How does a binder grip a surface made largely of loops? On this DUF4325 domain-containing protein from Alphaproteobacteria, the site mixes exposed backbone, glycines and prolines with phenylalanines and charged side chains, flanked by helices. A partner must cover the nonpolar patches without stranding the polar groups among them.

The target: MTEISIARDFSRTPGGRFRRHGPFSGEDFRERHLEGALVAALKSGEPIVIQFDGVAGLPSSFLEEAFGGLVRRHPNESVVRLLQFSATERALLPYVALAKQYVQEAAVSA

The starting binder, a nanobody: QVQLQESGGGLVQAGGSLRLSCAASGHTSSLNSMGWFRQAPGKEREFVGAINLENGYTSYADSVKDRFTISRDNAKNTVYLEMNNLKPEDTAVYYCAAIDIVTYKWPNEELYDYWGQGTQVTVSS

Predicted starting complex, target first:
């Protein structure tokens, strides 16, 4: 099982959609963390757990580019099954729901 | 309120190196990230690179990856941009910027909260 903490492994203050717009973007997170984790998860069959605890916030464009973007780049059902989102802080649960929504929307459009 | 002061700019020949510094002063305890943007005459400001002040994690624009390095000195609230193998297209005013974790969630744009006055870097052929 691979766990990636956005706060510990990336940033407590993520940026928006694309690297060209600023630091710690959804594009940056996808390319530096999610793509490699997906390769490993596809081989092992074990999920990727994305830990949300500790972030100060998450732009919707970050979530869409990171997670929706991952599904768009890998349009098969394994990505949707392998991504799991975790938060223990109640204030972060809406971000988890939004990330799930973006993954589902990208899967339908793929 | 945070003040950012850049220094270290100047004229350098292509292939040369410069190191920029950005010193943060004021209420700096809640700064989460510091970084660099640049703007050439007649062009839009573009992201260069940034560092997470808590864990040292860095992010760079593709155009400067492998040539520029960002480092920090948290005891002095200073961030450095080491620029190597400089090219004429790196000529710009370089701005230091900072994100404050306390204000990050407010209804401002998701851009940086604080900006320095800029320092000129000129790379001659």
């Amino acid at each position: 099982m691979t766990e990636i903490s956005i706060a510990r492994d990336f940033s407590r203050t993520p940026g928006g959609r694309f690297r060209r717009h600023g630091p710690f973007s959804g594009e940056d997170f996808r390319e530096r963390h999610l793509e490699g984790a997906l390769v490993a998860a596809l081989k092992s069959g074990e999920p990727i757990v994305i830990q949300f605890d500790g972030v100060a916030g998450l732009p919707s464009s970050f979530l869409e580019e990171a997670f929706g973007g991952l599904v768009r780049r890998h349009p098969n059902e394994s990505v949707v099954r392998l991504l799991q989102f975790s938060a223990t802080e109640r204030a972060l649960l809406p971000y988890v729901a939004l990330a799930k929504q973006y993954v589902q929307e990208a899967a339908v459009s793929a | 309120q945070v003040q950012l002061q850049e220094s270290g700019g100047g004229l350098v020949q292509a292939g040369g190196s410069l190191r920029l510094s950005c010193a943060a002063s004021g209420h700096t305890s809640s700064l989460n990230s510091m970084g660099w943007f640049r703007q050439a005459p007649g062009k839009e400001r573009e992201f260069v690179g940034a560092i997470n002040l808590e864990n040292g994690y860095t992010s760079y624009a593709d155009s400067v990856k492998d040539r520029f390095t960002i480092s920090r000195d948290n005891a002095k609230n200073t961030v450095y941009l080491e620029m190597n193998n400089l090219k004429p297209e790196d000529t710009a005013v370089y701005y230091c910027a900072a994100i404050d974790i306390v204000t990050y969630k407010w209804p401002n744009e998701e851009l940086y909260d604080y900006w320095g006055q800029g320092t000129q870097v000129t790379v001659s052929s």

Residues are numbered sequentially along each chain, not by an antibody scheme. Every structure here is predicted, and every outcome is computed from those models rather than measured. Each candidate is compared with its parent, the best design so far.

## Candidate 1

Should Y104F go into affinity maturation? No; it is predicted to undermine binding severely. The binder's Y104, in CDR3, rests against target T13, P14, A56 and G57 and hydrogen-bonds to the P14 backbone. Phenylalanine yields no reliable binding model. Only the hydroxyl is removed, so that bond probably anchors the ring.

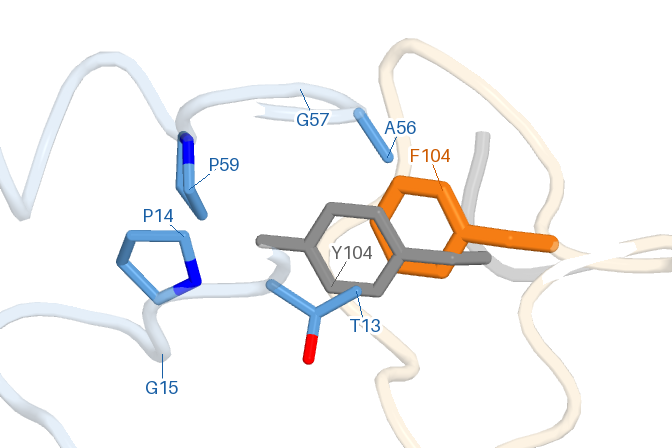
Y104F near target T13, P14, A56 and G57, with the old side chain gray, the new one orange and target residues blue. Each close-up shows one of several predicted models, with close polar atoms joined by dashes; some don't hold up in repeat predictions, and the text doesn't count them.

## Candidate 2

Is the I101Y variant going to bind worse? Yes, much worse, by prediction. The binder's I101, in CDR3, nestles against target R12, T13 and A56. With tyrosine the complex cannot be modelled with confidence, perhaps because the ring is too long for this spot.

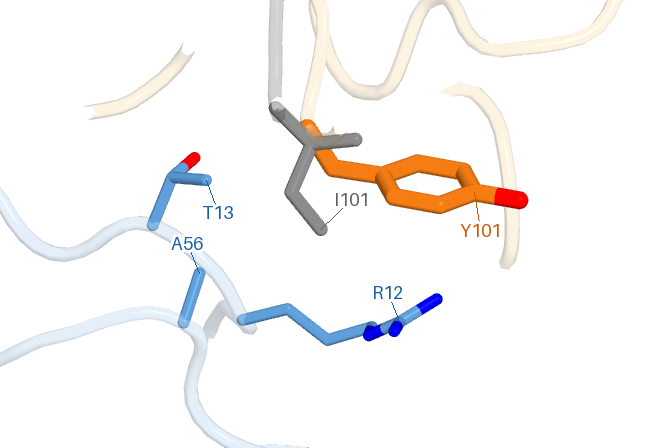
I101Y beside target R12, T13 and A56.

## Candidate 3

Would Y57W make the binder behave any differently from the parent? Yes, it is expected to bind more weakly. The binder's Y57, in CDR2, touches target F10, F24, R32 and H33 and hydrogen-bonds to the last two. Tryptophan leaves the placement uncertain; its larger ring, lacking a hydroxyl, probably cannot serve both roles.

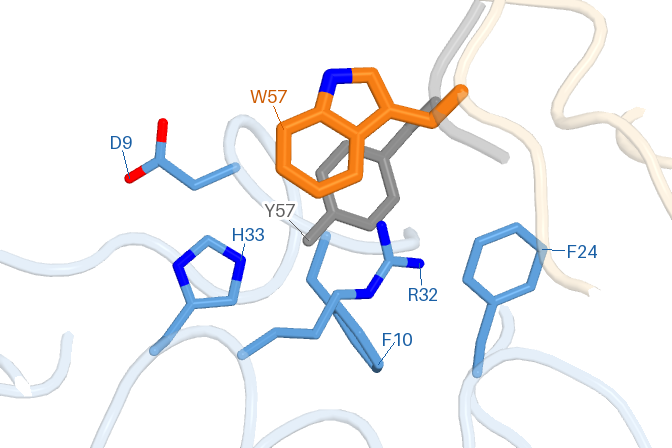
Y57W among target F10, F24, R32 and H33.

## Candidate 4

Does N32T make this a weaker binder? Not weaker; stronger, in the prediction. In CDR1, threonine keeps the hydrogen bond that N32 makes to target T13 but gives up the packing. Binder S33 gains contact with target F24, while binder S59 loses it and Y57 loses its bond to target H33. These trades do not clearly explain the gain. N32T is carried forward.

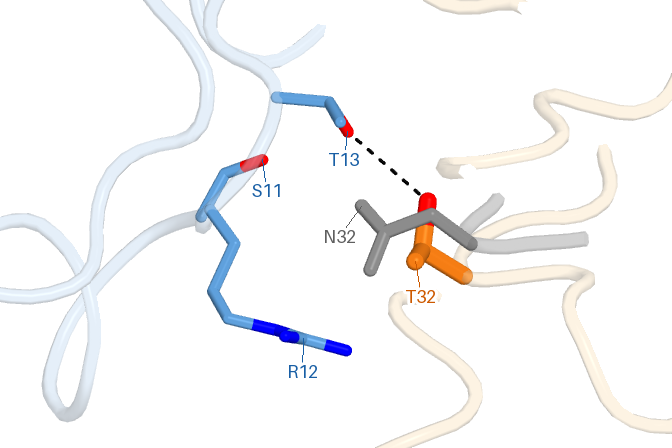
N32T next to target S11, R12 and T13.

## Candidate 5

Does W106F leave binding better or worse? Neither; predicted binding looks about equal. At this CDR3 position, tryptophan and phenylalanine both lie against target G57, L58, P59 and Y95, suggesting that the smaller ring covers the patch adequately. The parent keeps W106.

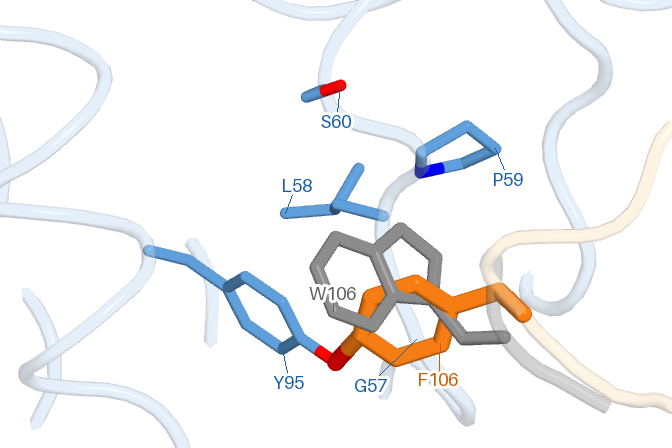
W106F against target G57, L58, P59 and Y95.

## Candidate 6

Should L111Y go into affinity maturation? Yes; it is predicted to boost binding. The binder's L111, in CDR3, touches target G15 and P23. Tyrosine keeps these contacts, reaches T13 and F24, and hydrogen-bonds to both the side chain and backbone of T13. A ring with a polar tip seems to suit this mixed surface, although binder I99 loses its packing against T13. L111Y joins the parent.

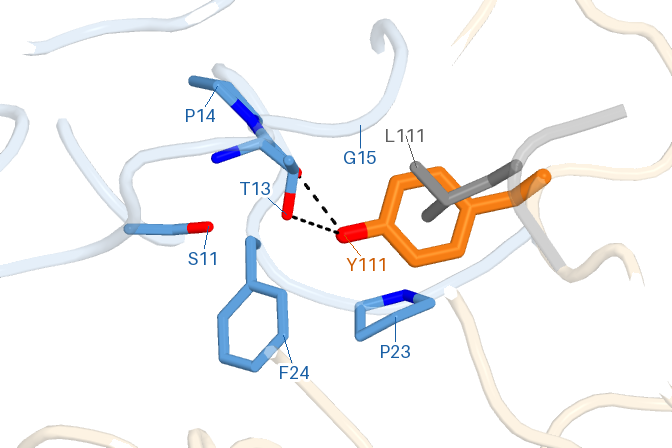
L111Y among target T13, G15, P23 and F24.

## Candidate 7

Is the E54D+W106G variant going to bind worse? Yes, the model has it far worse. In CDR2, aspartate preserves the salt bridge from E54 to target R12. Glycine gives up the contact with target P59 that W106 makes in this parent. The binder shifts, losing S33's contact with target F24, Y104's with target G57, and Y111's bond to the target T13 side chain. The missing ring is a plausible cause, but this pair cannot separate the mutations.

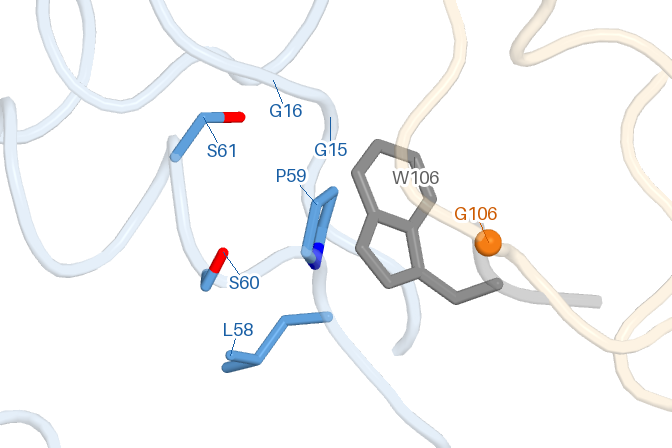
The W106G mutation near target G15, L58 and P59.

## Candidate 8

Would W106S change how well the binder binds? Yes, predicted binding is much weaker. Serine replaces the ring lying on target P59, and no dependable arrangement emerges. A small polar group probably cannot cover the proline as either aromatic side chain does.

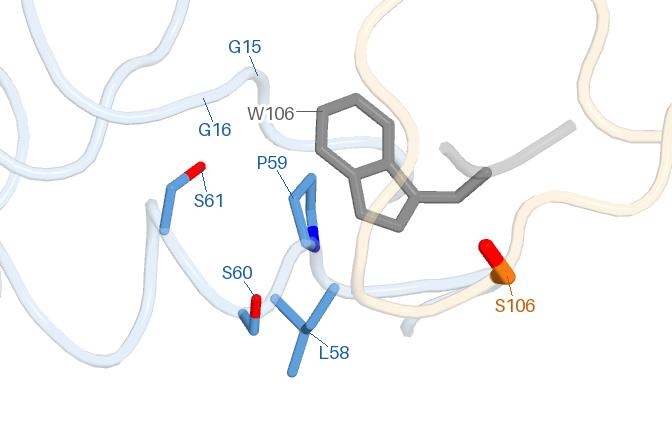
W106S near target G15, L58 and P59.

## Candidate 9

Does W106G alone make this a weaker binder? Yes, far weaker in the prediction. With no side chain to meet target P59, the binder has no convincing placement. This mutation is thus enough for a large loss without E54D, though added loop flexibility may contribute alongside the missing ring.

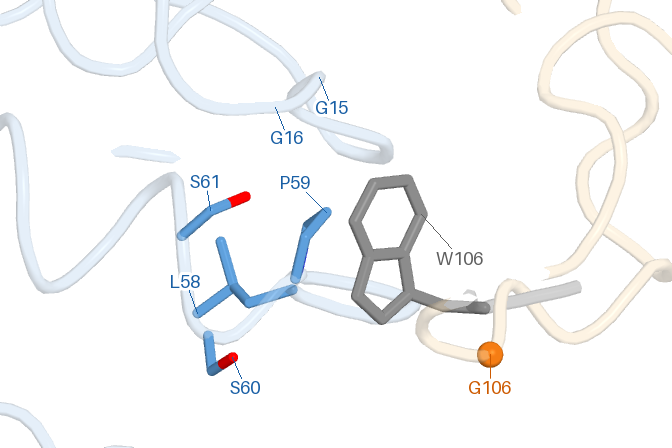
W106G beside target L58, P59 and S60.

## Candidate 10

Does I99L+Y112F leave binding better or worse? Better, as modelled. Both sit in CDR3. Binder I99 only grazes target T13, whereas leucine settles against it, and F112 keeps the contact Y112 makes with target P23. Binder W106 also reaches target G15, while T32 loses its bond to target T13 and I101 its contact with target R12. Closer nonpolar packing may explain the gain, but neither mutation can be credited alone. Both are carried forward.

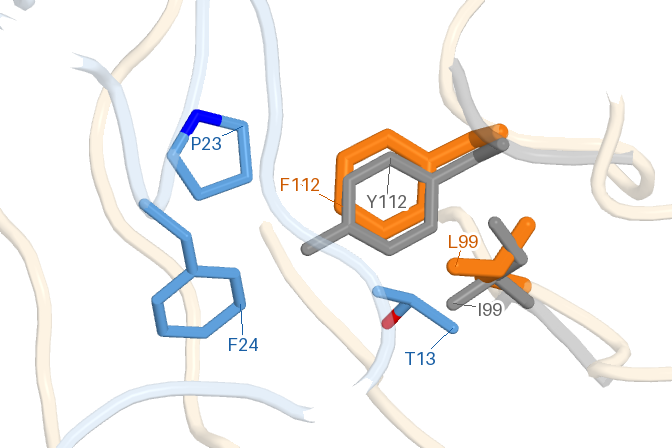
I99L and Y112F with target T13, P23 and F24.

## Candidate 11

Should N52D+Y111F go into affinity maturation? No; the pair is predicted to undermine binding. The binder's N52, in CDR2, hydrogen-bonds to the target F10 backbone and touches F24; aspartate merely brushes target S11 and F24. Binder F111 keeps the tyrosine's packing but loses its bonds to target T13. Binder N55 switches its bond from the target R8 backbone to that of F10. Lost hydrogen bonding is the likely cost, though each mutation's share is unknown.

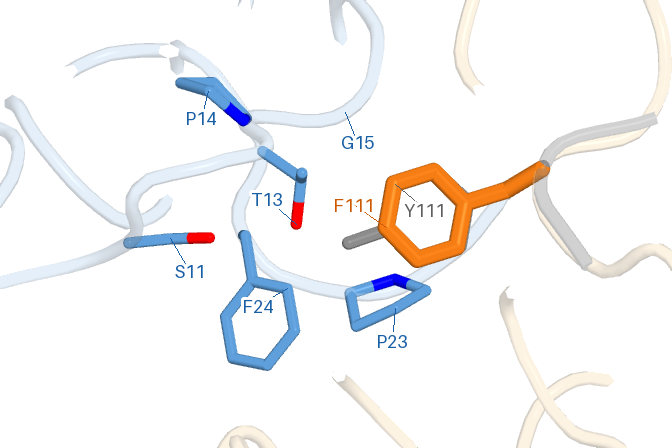
The Y111F mutation among target T13, G15, P23 and F24.

## Candidate 12

Is the P107R variant going to bind worse? Yes, much worse, by prediction. The binder's P107, in CDR3, has no lasting target contact, and the arginine variant gives no trustworthy complex, so contacts do not explain the loss. Proline may shape the loop, or the new charge may sit poorly near target R19 and R20.

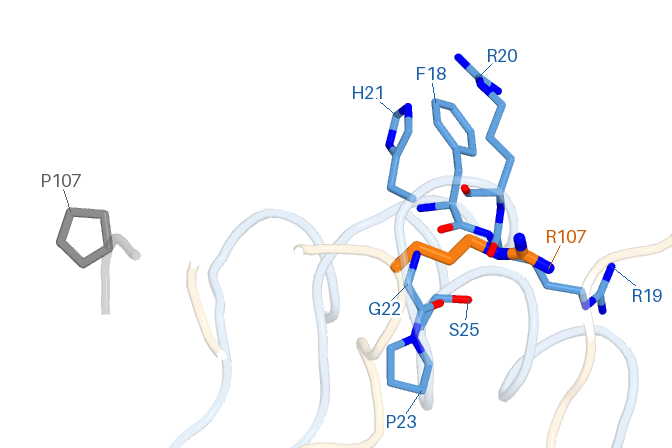
P107R laid onto the parent's pose, near target R19, R20, H21 and P23.

## Candidate 13

Would Y57K make the binder behave any differently from the parent? Yes, it is expected to bind more weakly. Lysine touches only target D9, abandoning the tyrosine's contacts with F10, F24, R32 and H33. Binder S33 and Y111 also lose target F24, and W106 loses target G15. Together with Y57W, this suggests that the position needs tyrosine's particular shape and hydroxyl.

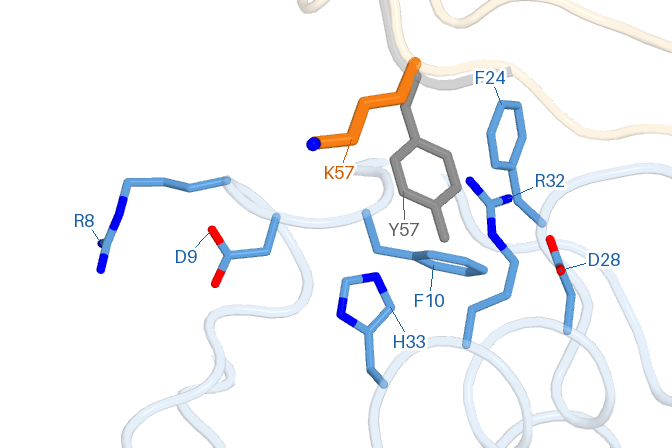
Y57K among target D9, F10, F24, R32 and H33.

## Candidate 14

Does A50L make this a weaker binder? Yes, far weaker in the prediction. The binder's A50, in CDR2, sets its methyl group against target P23 and F24. Leucine leaves no credible fit, probably because there is little room for extra bulk, even nonpolar bulk.

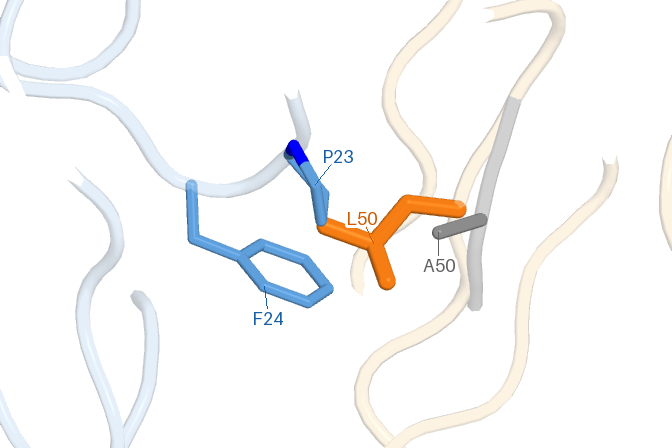
A50L laid onto the parent's pose, beside target P23 and F24.

## Candidate 15

Does N52Y leave binding better or worse? Much worse, as modelled. The binder's N52 bonds to the target F10 backbone and rests on F24, while the tyrosine variant cannot be placed reliably. The ring may crowd the target loop and, like aspartate, fail to replace the amide's hydrogen bond.

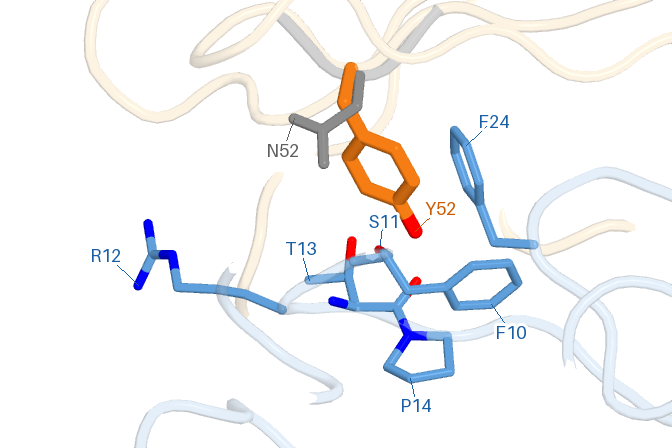
N52Y laid onto the parent's pose, near target F10, S11 and F24.

## Candidate 16

Should E54D+W106G go into affinity maturation, now that the parent carries I99L+Y112F? No; it is again predicted to undermine binding severely. Binder D54 retains the salt bridge to target R12, but G106 loses the tryptophan's contacts with target G15 and P59. Binder P107 now touches P59, while S33 and Y111 lose target F24. The proline appears to be no substitute for the ring, and E54D remains untested alone.

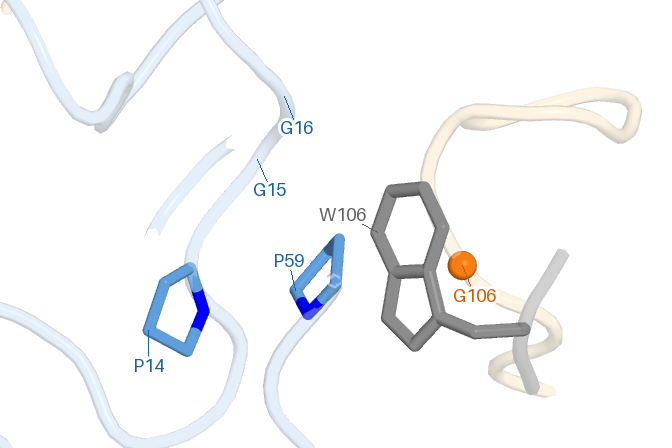
The W106G mutation near target P14, G15, G16 and P59.

## What this target wants

The best design is candidate 10, carrying N32T+I99L+L111Y+Y112F. Its interface is modelled with confidence, and it is predicted to bind far better than the starting nanobody.

Its sequence: QVQLQESGGGLVQAGGSLRLSCAASGHTSSLTSMGWFRQAPGKEREFVGAINLENGYTSYADSVKDRFTISRDNAKNTVYLEMNNLKPEDTAVYYCAALDIVTYKWPNEEYFDYWGQGTQVTVSS

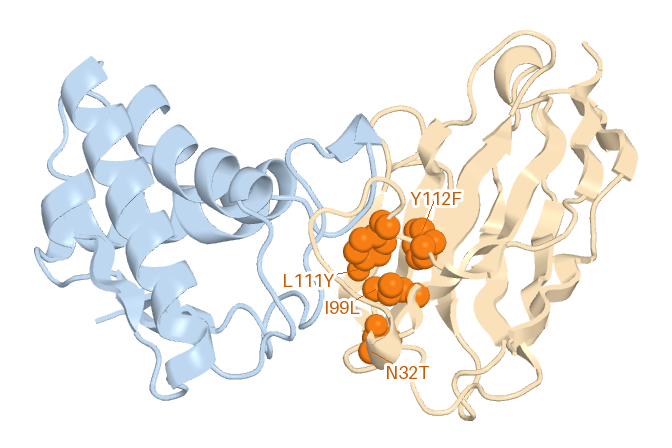
The final complex, with the target pale blue, the binder pale orange and side chains that differ from the start as orange spheres.

The predictions favor binder tyrosines that both pack and hydrogen-bond: Y57 by target F10, F24, R32 and H33, Y104 at the target P14 backbone, and Y111 between target T13 and F24. They favor an aromatic ring at binder position 106, over target P59, with tryptophan and phenylalanine about equal where compared.

Elsewhere on the binder they favor compact side chains: A50 against target P23 and F24, the N52 amide at the target F10 backbone, and I101 against target T13 and A56. Threonine is preferred at 32, and L99 with F112 is supported as a pair. The binder's salt bridges, E54 to target R12 and D62 to target R19, are present in both the starting and final models, though their worth is untested.

The predictions argue against extra bulk at binder positions 50, 52 and 101, tryptophan or lysine at 57, removing the hydroxyl at 104, glycine or serine at 106, and arginine in place of P107.